Student: The target is an ABM domain-containing protein from unclassified Acidobacteriota: MIVVMNRITVTEGREQEFEETFKNRDRAVDEAPGFIEMKVLRPLEGRTYVVMTRWQTRAAFQEWTESQAFISAHRKQPQGLAEMRPTLEIYEVFTQ

The starting nanobody, numbered sequentially, is: QVQLQESGGGLVQAGGSLRLSCTTSGLTSRIHMLSWFRQAPGEEREFVGAIVIRSGATDYADSVKGRFTISRDNAKNTFYLQMNSLKTEDTAVYYCAAPDISFSAFFFEGGYWGQGTQVTVSS

Co-folded model of the target and the binder:
């Protein structure tokens, strides 16, 4: 089981526009094989949001990124919503 | 580092065909898709279609579906946009782009763009 975290520092003053994008998002990822969940986390301080997805396997995440549905979800070209290039982190779930 | 160059634009009559080329160099594992966009005068740039580089999966805007096709050459360094059944509303500057979206679900920052090629469809 893996967690993918995409850290996006949103441009000052465009936070509400960013949040509206996810409220109205294409939900194509919800149908992807091996997808478990998505959570979009608003920072309590600063402007760095986290788009977190959880997947059964790393292969399932990779197959999603290589699909037609992935292209469909990425047709939009927002401009200036991210202050800098987002950071992608991939974790394996470790439990006791 | 990543460089993109469009070619093949020109004047064509409505109903005609045109093939655009996007020659690429320096593609890295970070570059996930090759996309085509277009911009008509006074309008915002719009998505035309894209191909996932590794899998070859494609998708297109509804306005061009069935008329336009994206493909790649055997050497893997040139992408094509085949445009058939052209209409006057297809008149625009066409761009190829390599957005760095593998790190963001919908943000298009730091992406690479060609200079554009003009397509003019006359009635």
């Amino acid at each position: 089981m893996i967690v993918v975290m995409n850290r996006i520092t949103v441009t000052e003053g465009r936070e509400q526009e960013f949040e509206e994008t996810f409220k109205n998002r294409d939900r194509a990822v919800d149908e992807a094989p091996g997808f478990i969940e998505m959570k979009v986390l608003r920072p309590l301080e600063g402007r760095t949001y986290v788009v977190m997805t959880r997947w059964q396997t790393r292969a399932a995440f990779q197959e999603w990124t290589e699909s037609q549905a992935f292209i469909s979800a990425h047709r939009k070209q927002p401009q200036g919503l991210a202050e800098m290039r987002p950071t992608l982190e991939i974790y394996e779930v470790f439990t006791q | 580092q990543v460089q993109l160059q469009e070619s093949g634009g020109g004047l064509v009559q409505a109903g005609g065909s045109l093939r655009l080329s996007c020659t690429t160099s320096g593609l890295t594992s970070r570059i996930h898709m090759l996309s085509w966009f277009r911009q008509a005068p006074g309008e915002e740039r719009e998505f035309v279609g894209a191909i996932v580089i590794r899998s070859g999966a494609t998708d297109y805007a509804d306005s061009v579906k069935g008329r336009f096709t994206i493909s790649r050459d055997n050497a893997k360094n040139t992408f094509y946009l085949q445009m058939n059944s052209l209409k006057t509303e297809d008149t625009a500057v066409y761009y190829c782009a390599a957005p760095d979206i593998s790190f963001s679900a919908f943000f298009f920052e730091g992406g690479y763009w060609g200079q554009g090629t003009q397509v003019t469809v006359s009635s």

How does it sit?

Tutor: The binder's CDR2 lies along target residues E66 to R75, with salt bridges from R54 to E66 and D59 to R75. In CDR3, F106 meets target F22, and F107 nestles among I8, F18, P78 and L81. All structures and binding outcomes here are computed estimates, not measurements.

Student: Will the target be bound less tightly after R30->E/M33->I?

Tutor: No, about equally tightly, by prediction. Neither residue at binder position 30 makes steady contact, and isoleucine covers target F70 and I71 as methionine does. The start remains the incumbent, our best so far.

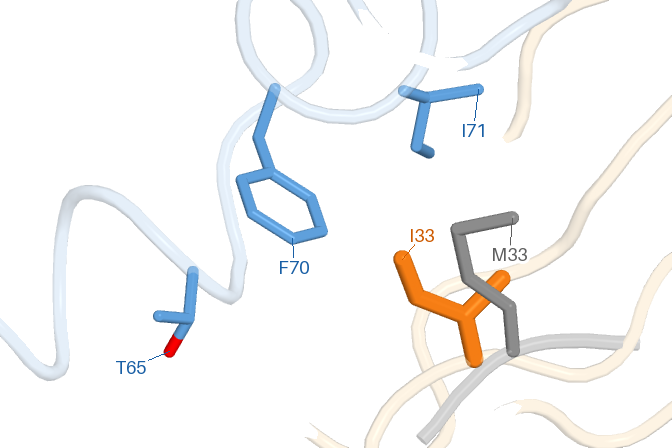
M33->I near target F70 and I71, with the old side chain gray, the new orange and target residues blue. In every panel, a dashed line is a polar contact in that particular model; the text follows the consensus of the predictions, so the two can differ.

Student: How is binding affected by D100->N in CDR3?

Tutor: Negatively, in the model. The aspartate has no steady contact, and asparagine only grazes target R85 and P86. Losing negative charge near R85 may matter, and binder F107 also leaves target L81.

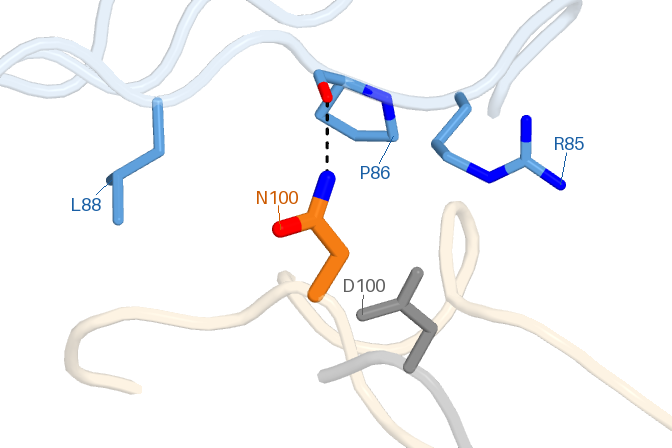
D100->N near target R85, P86 and L88.

Student: What is the expected outcome of V52->I in CDR2?

Tutor: Probably improved binding. Isoleucine keeps valine's contacts with target E66 and I71 and also reaches F70, so its extra carbon plausibly fills a gap. This becomes the incumbent.

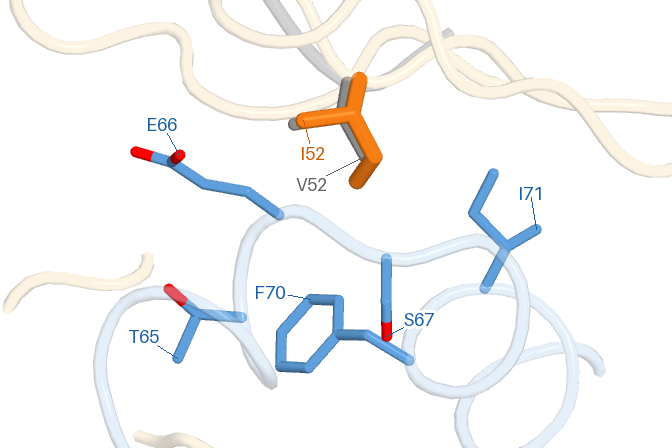
V52->I near target E66, F70 and I71.

Student: Would it bind better or worse after I53->V/S102->A?

Tutor: Worse, the prediction says. Binder position 53 has no steady contact either way, and 102 only brushes the target. Binder H32 and A57 lose target T65 and S67, but the edited residues' contacts don't explain why.

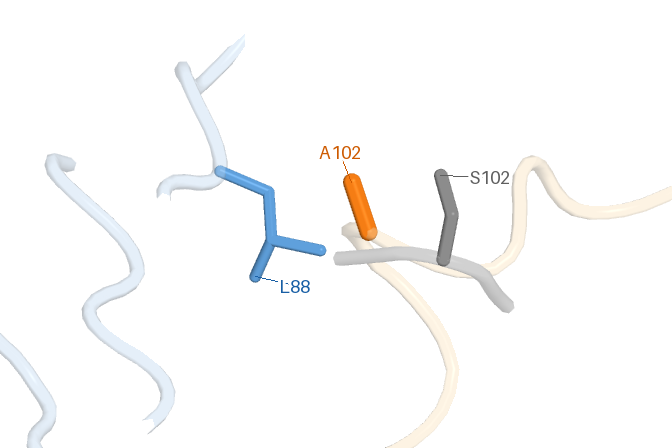
S102->A near target L88, with the old binder overlaid on the new pose.

Student: Does A57->P loosen the hold?

Tutor: Yes, it is predicted to. Alanine rests against target S67, whereas proline only skims that stretch. Its rigid ring may bend CDR2 unfavorably.

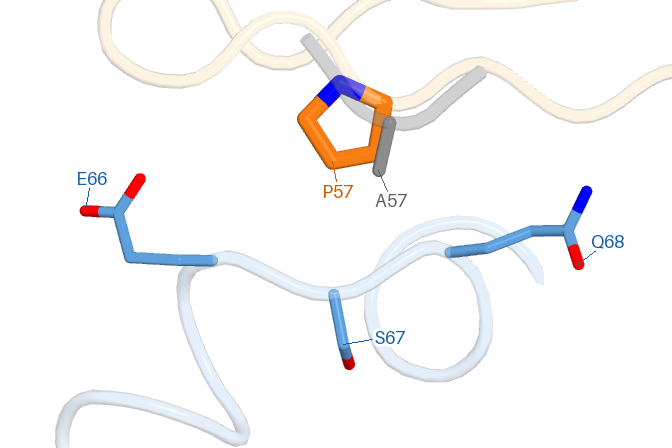
A57->P near target E66, S67 and Q68.

Student: How does F103->W/A105->L affect binding?

Tutor: Very positively, as modelled. F103 only grazes target L88 in the incumbent, while tryptophan spreads over M84, R85 and P86. Leucine keeps alanine's backbone hydrogen bond to target H74 and reaches N6, F61, F70 and L88. Both plausibly bury more surface, though their shares can't be separated. Binder R45, D59 and D62 also gain polar links to target Q79, S72 and R75, respectively. This is the new incumbent.

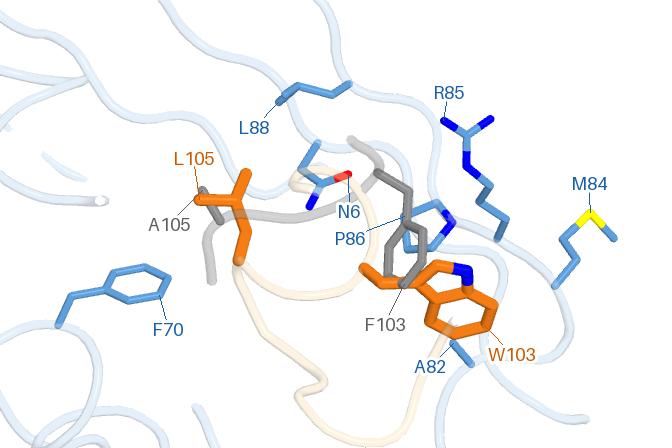
F103->W/A105->L near target N6, F70, M84, R85, P86 and L88.

Student: What should I expect from I52->E/F108->L?

Tutor: Probably diminished binding. Glutamate loses target I71 and puts negative charge beside E66. F108 covers target F70, I71, H74 and R75, and leucine keeps only the last two. Either repulsion or lost packing could be responsible.

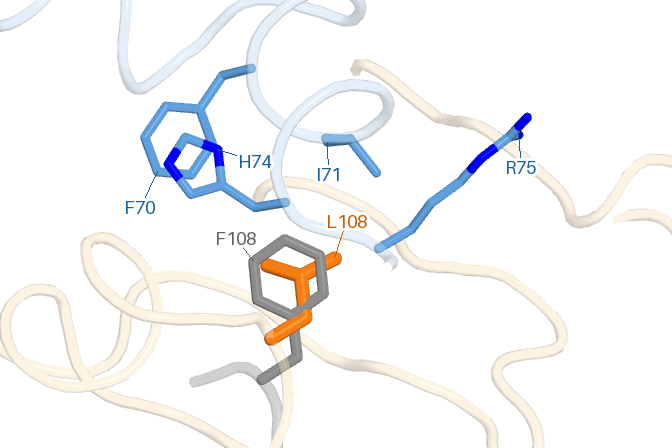
F108->L near target F70, I71, H74 and R75.

Student: Better or worse with S102->A alone?

Tutor: Neither, it should be similar, so the incumbent stays. The hydrogen bond to target N6 comes from the backbone, which alanine retains. That hints at I53->V as the earlier culprit, although CDR3 has changed since.

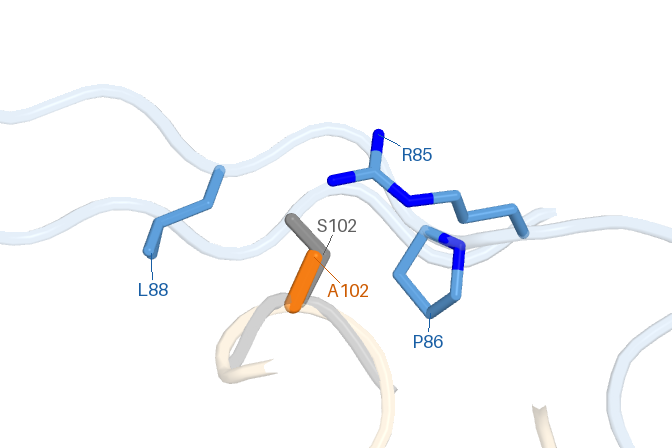
S102->A near target R85, P86 and L88.

Student: Will the target be held less tightly after I52->N/R54->Y?

Tutor: Yes, far less tightly, by prediction. Asparagine keeps isoleucine's neighbors and adds a hydrogen bond to target T65's backbone. Tyrosine still touches target E66 but cannot replace arginine's salt bridge. That loss may contribute, as may a polar group beside target I71.

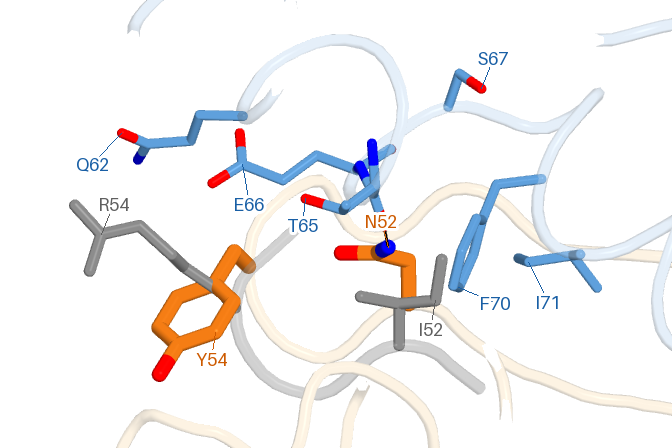
I52->N/R54->Y near target T65, E66 and I71.

Student: What does L105->S do to binding?

Tutor: It weakens predicted binding sharply. Serine hydrogen-bonds to target N6 and keeps the backbone bond to H74, but abandons F61, F70 and L88. A small polar group apparently cannot replace leucine's hydrophobic bulk.

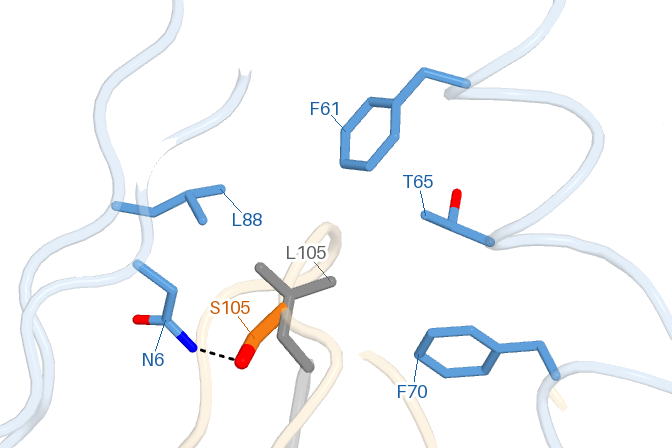
L105->S near target N6, F61, F70 and L88.

Student: What is expected of I101->Y?

Tutor: Probably much weaker binding. Isoleucine fits against target T65 and L88, while tyrosine merely brushes T65. The polar links from binder R45, D59 and D62 also vanish, suggesting the ring disturbs the wider fit.

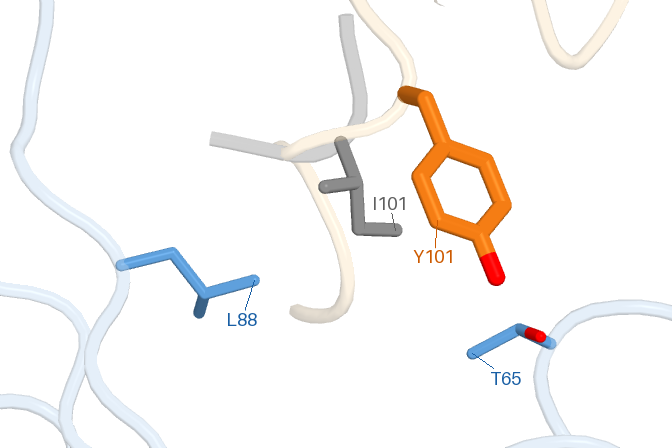
I101->Y near target T65 and L88.

Student: Would S102->V/F107->L bind better or worse?

Tutor: Far worse, the model suggests. Valine touches target R85 and L88 but loses the backbone bond to N6. Leucine meets only target F18, where phenylalanine spans I8, L81, A82 and P86. Either change could unseat CDR3.

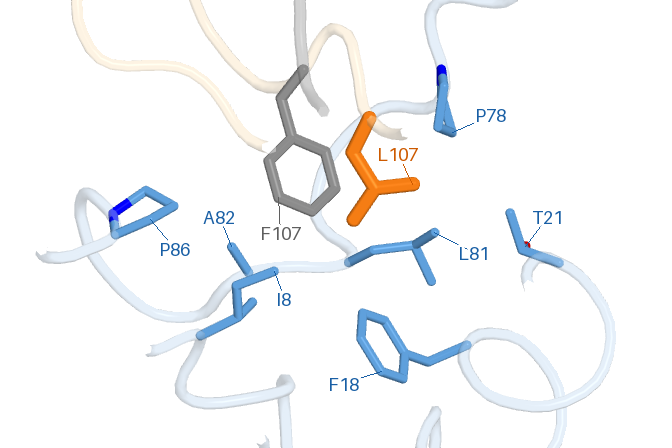
F107->L near target I8, F18, L81, A82 and P86.

Student: Is binding looser after T58->L in CDR2?

Tutor: Yes, as computed. Threonine's backbone hydrogen-bonds to target Q68, while leucine only skims Q68 and I71. Binder D59 picks up a bond to Q68, apparently without compensating.

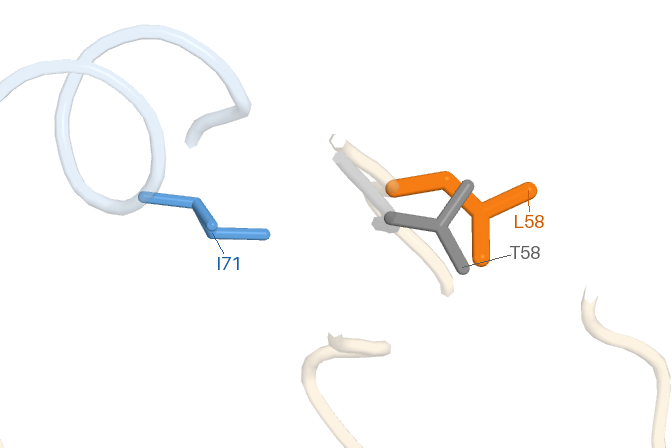
T58->L near target I71.

Student: How is binding affected by R54->S/F108->N?

Tutor: Negatively, by prediction. Serine reduces the salt bridge with target E66 to a hydrogen bond. Asparagine just grazes target H74, giving up phenylalanine's broad cover of the helix. Both losses plausibly count.

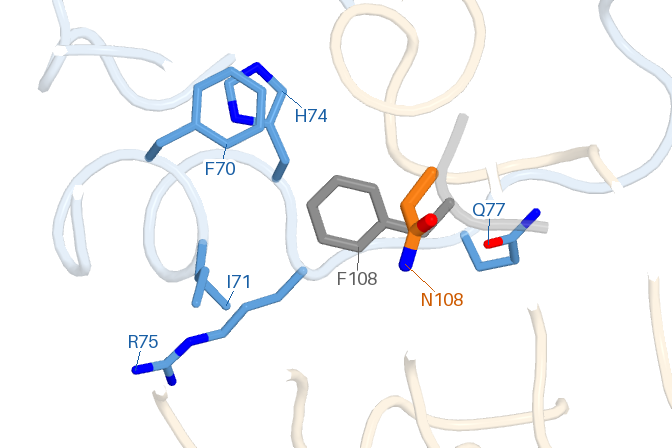
F108->N near target F70, I71, H74 and R75.

Student: What is the expected outcome of H32->S/L105->W?

Tutor: Probably greatly diminished binding. In CDR1, serine keeps histidine's bond to target T65's backbone but loses F70. Tryptophan leaves leucine's site for target F22, M38 and V51, and the pose shifts. It may be too large, though the serine could contribute.

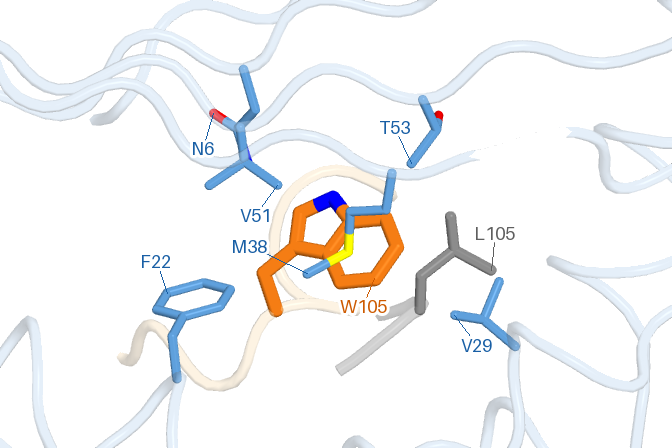
L105->W near target F22, M38 and V51, with the old binder overlaid on the new pose.

Student: Better or worse after M33->W?

Tutor: Much worse, the prediction says. Tryptophan adds target I71 to methionine's contact with F70, but neighboring binder H32 loses its packing on target T65 and its bond to that backbone. The ring may crowd CDR1.

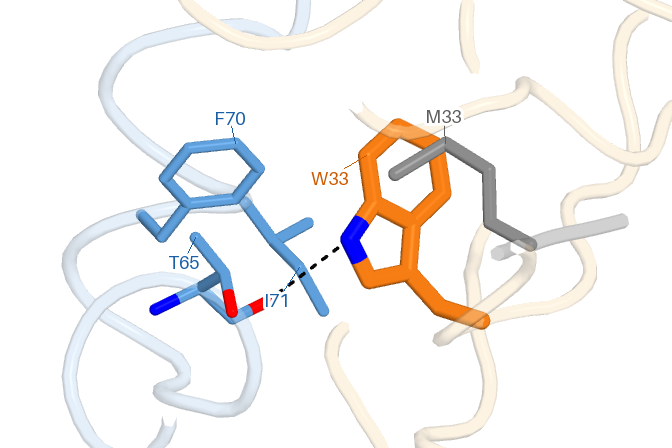
M33->W near target T65, F70 and I71.

Student: Will S55->G/D100->N leave the target less tightly bound?

Tutor: Yes, far less tightly, as modelled. In the incumbent, S55 hydrogen-bonds to target E66's backbone and D100 forms a salt bridge with target R85. Neither replacement makes steady contact. D100->N hurts predicted binding alone in the starting design, but its share here is unknown.

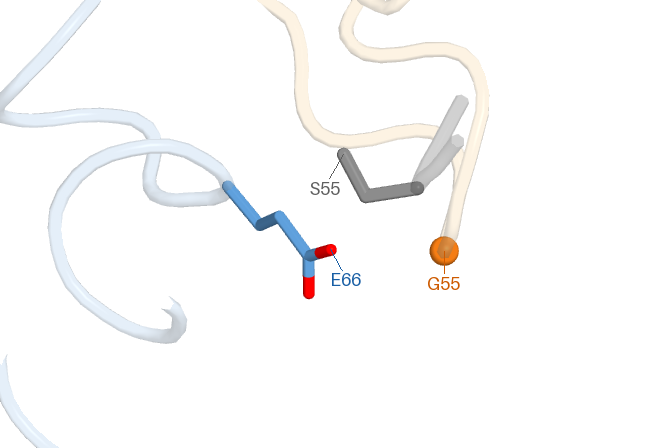
S55->G near target E66.

Student: So which design is best overall?

Tutor: The one carrying V52->I, F103->W and A105->L, predicted to bind far better than the start, with a confidently modelled interface: QVQLQESGGGLVQAGGSLRLSCTTSGLTSRIHMLSWFRQAPGEEREFVGAIIIRSGATDYADSVKGRFTISRDNAKNTFYLQMNSLKTEDTAVYYCAAPDISWSLFFFEGGYWGQGTQVTVSS

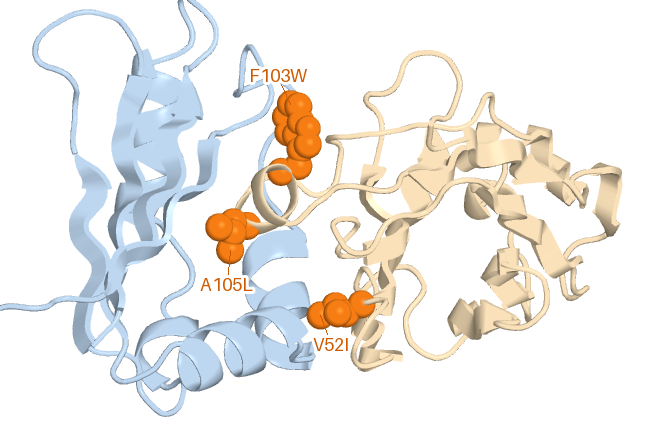
The final complex, with the target pale blue, the binder pale orange and the changed side chains as orange spheres.

Student: What does this target want from a binder?

Tutor: The predictions favor well-fitted hydrophobic side chains in CDR3: leucine at 105 against target F61, F70 and L88, and isoleucine at 101 against T65 and L88. With less certainty, since their edits come in pairs, they favor tryptophan at 103 over target M84 to P86, and phenylalanines at 107 near I8 and L81 and at 108 along F70 to R75.

Around that core, they favor isoleucine at binder 52 against target I71, and complementary charges: binder R54 with target E66, D100 with R85, and D59 and D62 with R75. They disfavor a small polar residue at 105, large rings at 33, 101 and probably 105, proline at 57, leucine at 58, and probably negative charge beside target E66.